The starting design is an antibody Fv directed at centromere protein V from Thoracicalcarea. Its heavy and light chains sit across a patch of the target made of both strands and loops.

Target: MRLRIVLRLDAEGKRKHKGGCDCGQVRYEVIAPTQVTAIECSCESCSKRQARYFPVPADQFRLVQGHGHLSTFGAGTARHSFCSTCGVQSFFIPAGGDNDVVGVMPHCLDPGTMKKVKTERRDASKSPPPSRAR

Starting design: VH: EVKLHQSGAELVNPGASVKISCKAPGYIPTSSNFEWVKQRPGHGLEWIGEIFTRYGKKNYNEKFKDKATFTADTSSNTAYMQLSSLTSDDSAVYYCAKYAYDYWGQGTTVTVSS VL: DIELTQSPSSMYASLGERVTITCKASQDIDEFINWFQQKPGKSPKTLIYHADLLDDGVPSRFSGSGSGQDYSLIISSLEFEDMGIYYCLQNYDVPYTFGGGTKLELK

Residues are numbered sequentially along each chain, not by an antibody convention. Heavy CDR-H2 covers the target loop from Asp22 to Gln25, while the light chain lies along target Arg62 to His67 and reaches Lys16 and Glu29. All structures and binding effects described here come from computation, not experiment.

## Round 1: heavy A100G, light D93N

Heavy Ala100 only grazes target Gln65, and light Asp93 has no lasting contact. Predicted binding is essentially unchanged, so the starting design remains the current lead. Gly100 still grazes Gln65 and Asn93 brushes target His67 and Gly68, suggesting that both are peripheral.

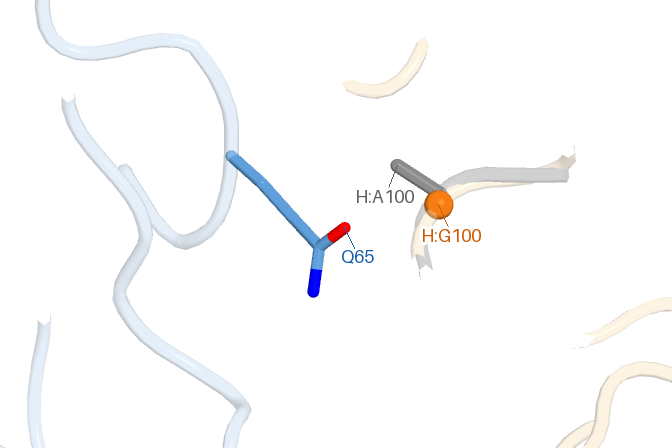
Heavy A100G beside target Gln65, with the old side chain in gray, the new in orange and target residues in blue. Dashes in these pictures mark polar contacts in a single prediction; a bond that most other predictions lack is treated as absent in the text.

## Round 2: light Y92F

Light Tyr92 rests against target His67. The mutant scores level with the current lead and is not kept. Phe92 makes the same contact, so the hydroxyl seems dispensable in this design.

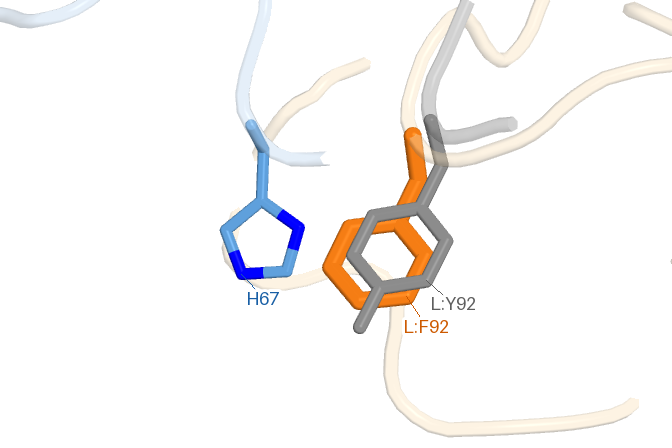
Light Y92F next to target His67.

## Round 3: heavy S32R/F52W, light Y92R

Heavy Ser32 skims target Cys23 and Gly24, heavy Phe52 leans on Gln25, and light Tyr92 meets His67. The combination is a far poorer predicted binder. Trp52 spreads over Cys23 to Gln25, and Arg92 keeps His67 while adding a backbone hydrogen bond with Gly68. Arg32, however, lands near target Arg27. Repulsion between these positive charges is a plausible cause, though untested on its own.

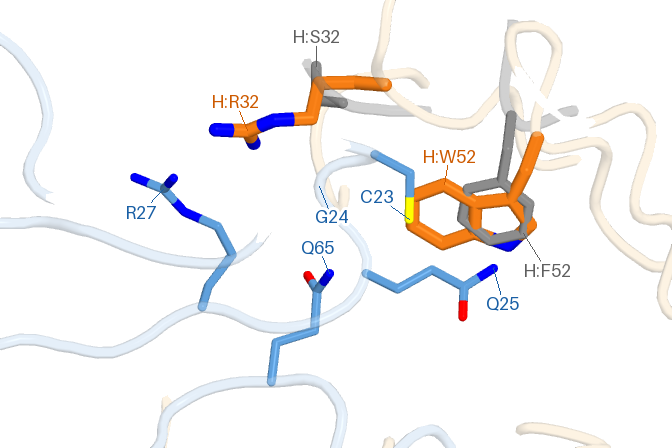
Heavy F52W and S32R with target Cys23, Gly24, Gln25, Arg27 and Gln65.

## Round 4: light Y92N

A small amide replaces the ring that lies against target His67. This is predicted to impair binding. Asn92 hardly reaches His67, and new hydrogen bonds from heavy CDR-H3 do not compensate. Since phenylalanine was tolerated, the position probably needs enough side chain to cover the histidine.

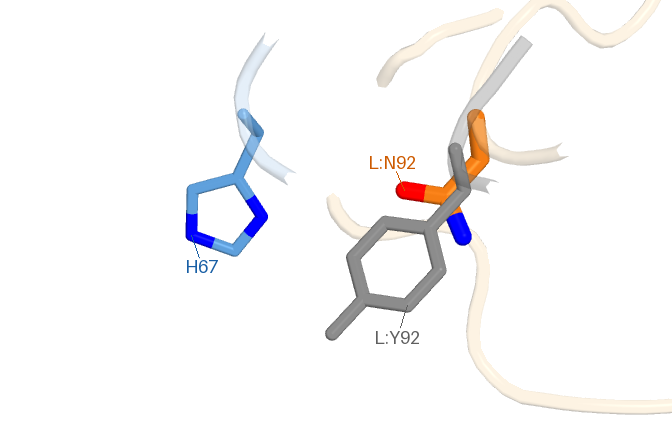
Light Y92N and target His67.

## Round 5: heavy Y55W, light L53H

Heavy Tyr55 hydrogen-bonds to target Asp22 and nestles against it, Cys23, Thr85 and Cys86. Light Leu53 lies against target Arg62. The variant scores far below the current lead. Its placement is too uncertain to read contacts from, but tryptophan is bulkier and lacks the hydroxyl, while histidine makes a nonpolar contact more polar. Either could matter.

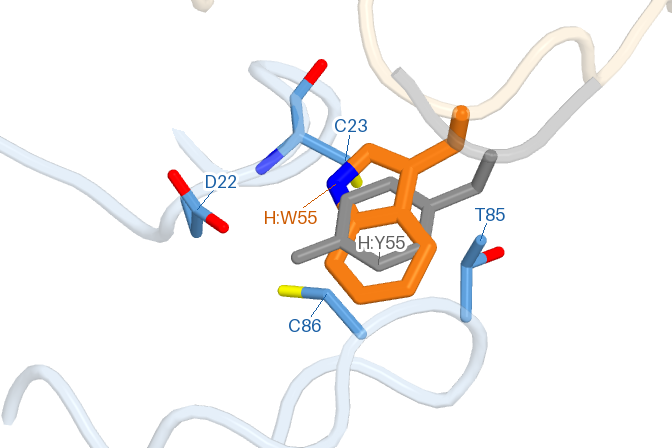
Heavy Y55W among target Asp22, Cys23, Thr85 and Cys86.

## Round 6: heavy Y55R, light Y96F

Heavy Tyr55, in its niche by target Asp22, now becomes arginine, and light Tyr96, at the fringe of target His69, loses its hydroxyl. The pair is predicted to bind much more weakly. Again no reliable pose emerges. Arginine could in principle pair with Asp22, but may be a poor substitute for the ring.

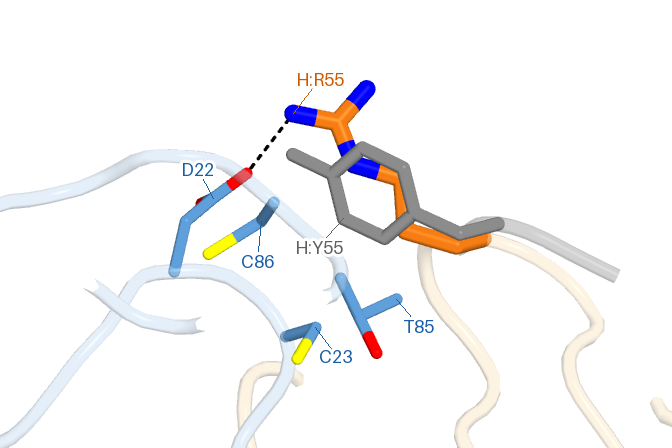
Heavy Y55R with target Asp22, Cys23, Thr85 and Cys86.

## Round 7: heavy Y55W, light H50E

Tryptophan at heavy 55 returns, alongside a mutation of light His50, which hydrogen-bonds to target Arg62 and the Leu63 backbone and touches Val64. Predicted binding falls sharply, and the complex cannot be modelled with confidence. Loss of Tyr55 is common to rounds 5 to 7, making it the natural suspect, although it never changes alone.

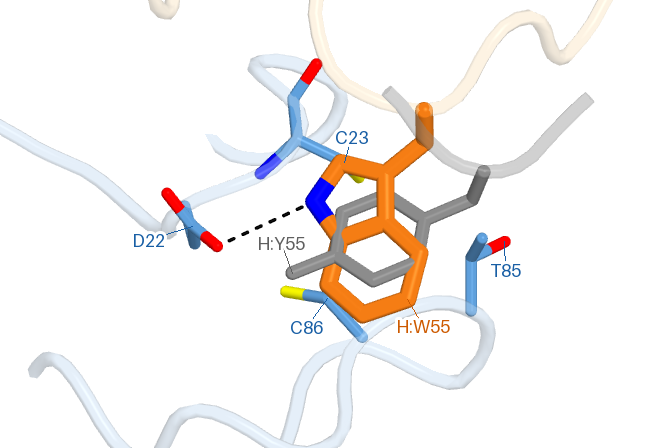
Heavy Y55W shown against target Asp22, Cys23, Thr85 and Cys86.

## Round 8: light V94D

Light Val94, in CDR-L3, makes only glancing contact with target His69. The mutation is predicted to improve binding, and this design becomes the current lead. Asp94 hydrogen-bonds to His69, and light Tyr92 gains a backbone hydrogen bond to target His67. A carboxylate can accept a hydrogen bond from histidine, which valine's side chain cannot, and that likely explains the gain.

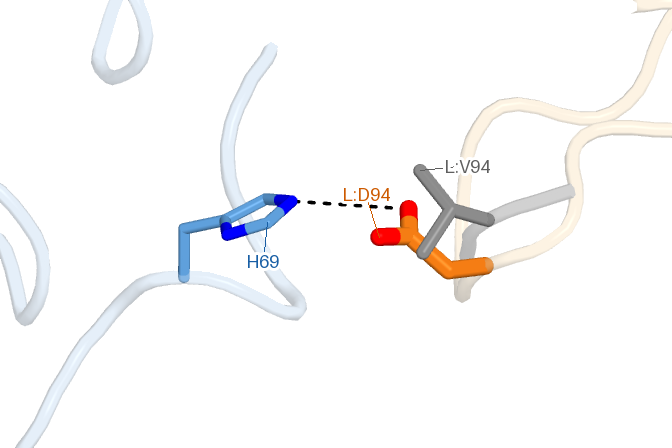
Light V94D beside target His69.

## Round 9: heavy S31Y/R54F, light D94N

Heavy Ser31 skims target Asp22 to Gly24, heavy Arg54 forms a salt bridge with Asp22, and light Asp94 holds His69. Together the mutations are predicted to impair binding severely. Tyr31 finds target Asp110, but neither Phe54 nor Asn94 keeps a stable contact. The lost polar anchors probably outweigh the new packing.

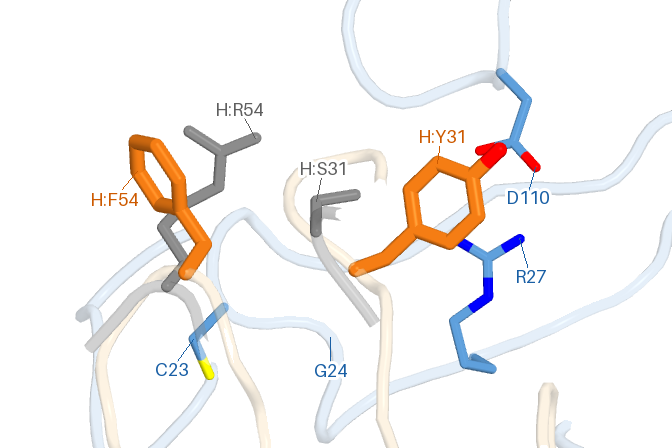
Heavy S31Y and R54F, with the old binder laid onto the new pose, near target Cys23, Gly24, Arg27 and Asp110.

## Round 10: light Y49F

Light Tyr49, a framework residue, hydrogen-bonds to target Lys16 and Glu29 and lies against Glu29 and Val64. The mutant is a poorer predicted binder. Phe49 retains only Val64, and salt bridges that appear elsewhere with target Lys18 do not make up the difference. Here the hydroxyl evidently matters, presumably because it faces charged partners.

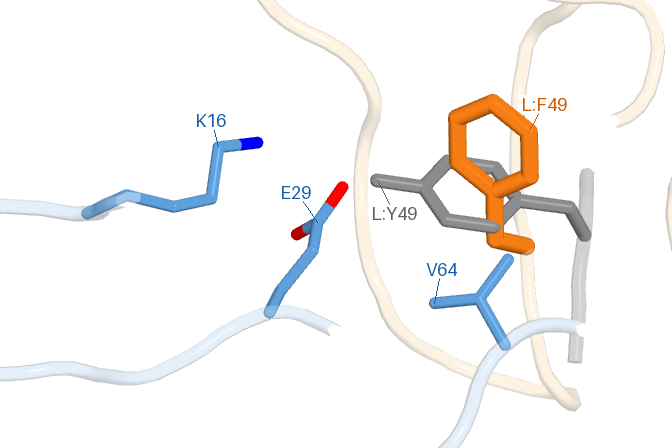
Light Y49F with target Lys16, Glu29 and Val64.

## Round 11: heavy S32M/F52W, light F32M

Heavy Ser32 sits at the edge of target Cys23 and Gly24, heavy Phe52 touches Cys23 and Gln25, and light Phe32 covers Leu63, Val64 and His67. This set scores below the current lead. Heavy Met32 finds no partner, Trp52 meets Gly24, Gln25 and Gln65, and light Met32 trades Val64 for Gln65. The pose shifts and light Asp94 loses its bond to His69, perhaps because the larger heavy-chain residues displace the antibody.

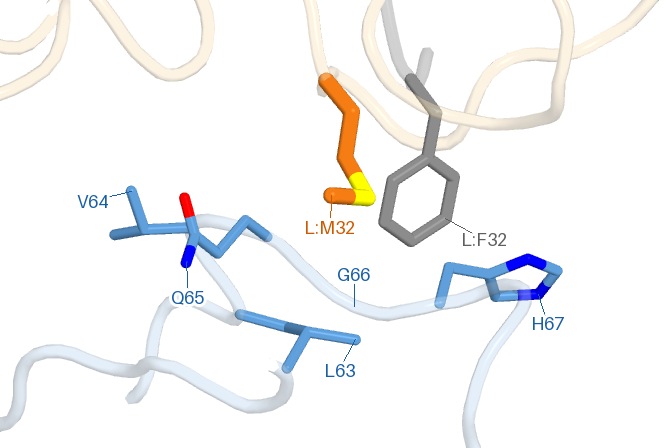
Light F32M along target Leu63 to His67.

## Round 12: heavy A100L/Y101R, light F32M

Heavy Ala100 grazes target Gln65, heavy Tyr101 has no persistent contact, and light Phe32 covers Leu63, Val64 and His67. The variant is predicted to bind more tightly and takes over as the current lead, with all three mutations. Leu100 stays clear of the target. Arg101 forms a salt bridge with target Glu29, despite nearby Lys16 and Lys18, and light Met32 adds Gln65 to the old contacts. Heavy Asn59 and light Tyr92 also gain hydrogen bonds to His69 and His67, respectively. The salt bridge and the flexible methionine may both help, but the credit cannot be divided.

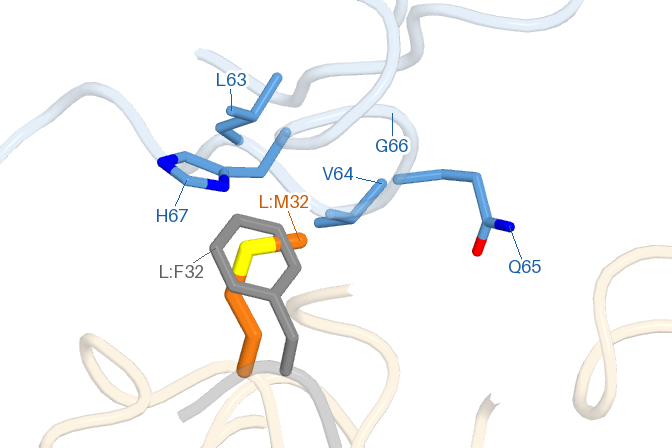
Light F32M beside target Leu63, Val64, Gln65, Gly66 and His67.

## Round 13: light Y49H/D52F/Y92F

Light Tyr49 bonds to target Lys16 and Glu29, light Asp52 pairs with Arg62, and light Tyr92 now hydrogen-bonds to His67 as well as covering it. Predicted binding weakens. His49 keeps Glu29 but drops Lys16, Phe52 loses the salt bridge, and Phe92 keeps only its packing and backbone bond. Light His50 also gives up its hydrogen bond to Arg62. The combined loss of polar contacts is the likely cost.

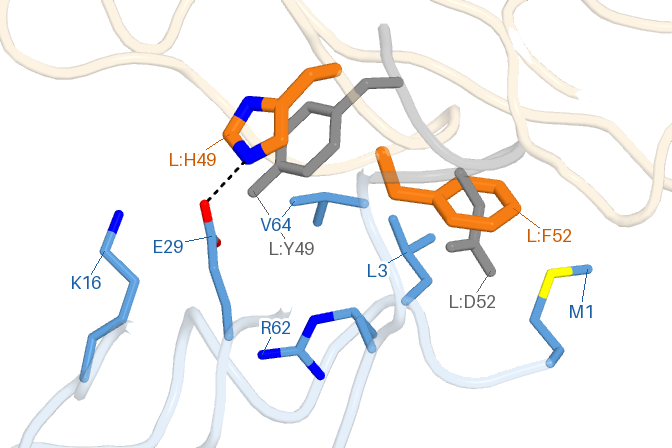
Light Y49H and D52F with target residues including Lys16, Glu29, Arg62 and Val64.

## Round 14: light D30N/M32F

Light Asp30 has no regular partner, while light Met32 runs along target Leu63, Val64, Gln65 and His67. The pair scores far below the current lead. Asn30 is likewise unengaged, Phe32 loses Gln65, and several CDR-H2 contacts rearrange. This hints that methionine suits the present design, but phenylalanine served in earlier ones, and the contacts do not explain so large a drop.

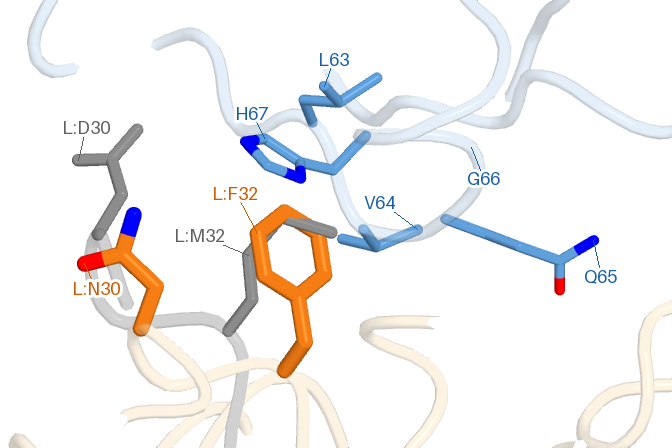
Light M32F and D30N near target Leu63 to His67.

## Round 15: heavy E50L/Y99V

Heavy Glu50 lightly touches target Gln65 and His69. Heavy Tyr99 hydrogen-bonds to the target's Gly24 backbone and presses against Gly24, Arg27 and Gln65. The result is a much poorer predicted binder. Leu50 picks up Gln25, but Val99 loses touch with the target, and CDR-H2 sheds some packing. Valine is probably too short to span this space, though Leu50 may share the blame.

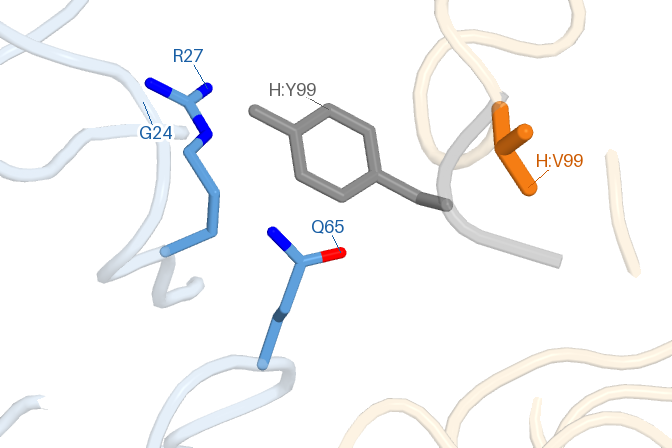
Heavy Y99V with target Gly24, Arg27 and Gln65.

## Round 16: heavy S32N/R54K

In the current lead, heavy Ser32 hydrogen-bonds to the backbone of target Cys23, and heavy Arg54 holds Asp22 through a salt bridge, packing and a backbone hydrogen bond. These mutations are predicted to improve binding, and both are kept. Asn32 preserves its bond and adds packing against Cys23. Lys54 gives up the backbone bond but retains the rest. A snugger fit to this loop may be responsible, though neither mutation is tested alone.

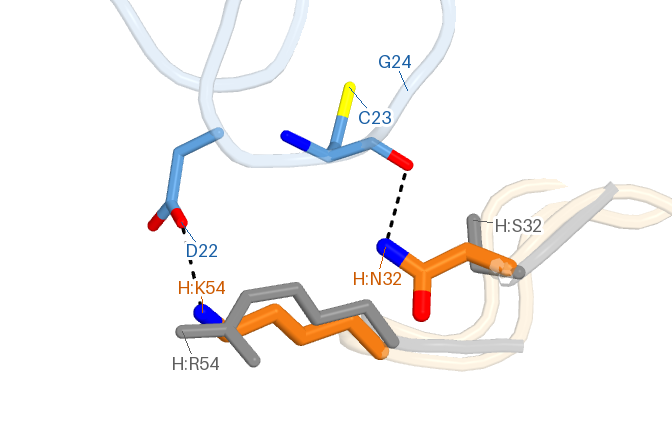
Heavy R54K and S32N against target Asp22, Cys23 and Gly24.

## What the target wants

The best design overall comes from round 16 and carries heavy S32N/R54K/A100L/Y101R and light F32M/V94D. It is predicted to bind far more tightly than the starting design, with a confidently modelled interface.

Final design: VH: EVKLHQSGAELVNPGASVKISCKAPGYIPTSNNFEWVKQRPGHGLEWIGEIFTKYGKKNYNEKFKDKATFTADTSSNTAYMQLSSLTSDDSAVYYCAKYLRDYWGQGTTVTVSS VL: DIELTQSPSSMYASLGERVTITCKASQDIDEMINWFQQKPGKSPKTLIYHADLLDDGVPSRFSGSGSGQDYSLIISSLEFEDMGIYYCLQNYDDPYTFGGGTKLELK

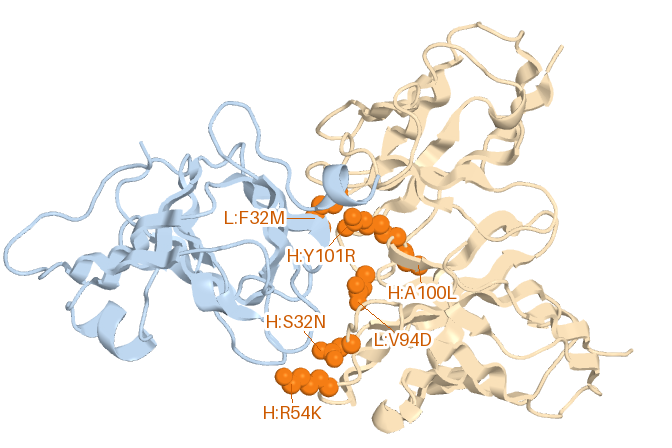
The whole final complex, with the target in pale blue, the binder in pale orange and side chains that differ from the start as orange spheres.

Around target Asp22 to Gln25, the predictions favor a positive charge at heavy 54, a small polar residue at heavy 32, and tyrosines at heavy 55 and 99. Target Glu29 takes a hydrogen bond from light Tyr49 and a salt bridge from heavy Arg101, while target Arg62 is held by light His50 and Asp52. Along target Leu63 to His69, the favored partners are methionine at light 32, an aromatic ring at light 92 and aspartate at light 94.

The clearest things to avoid, each tested alone, are removing the light Tyr49 hydroxyl and shrinking light 92 to asparagine. Combined mutations also argue against replacing heavy Tyr55 or Tyr99, enlarging heavy 32 and 52 together, placing a positive charge beside target Arg27, or swapping salt-bridging residues for phenylalanine.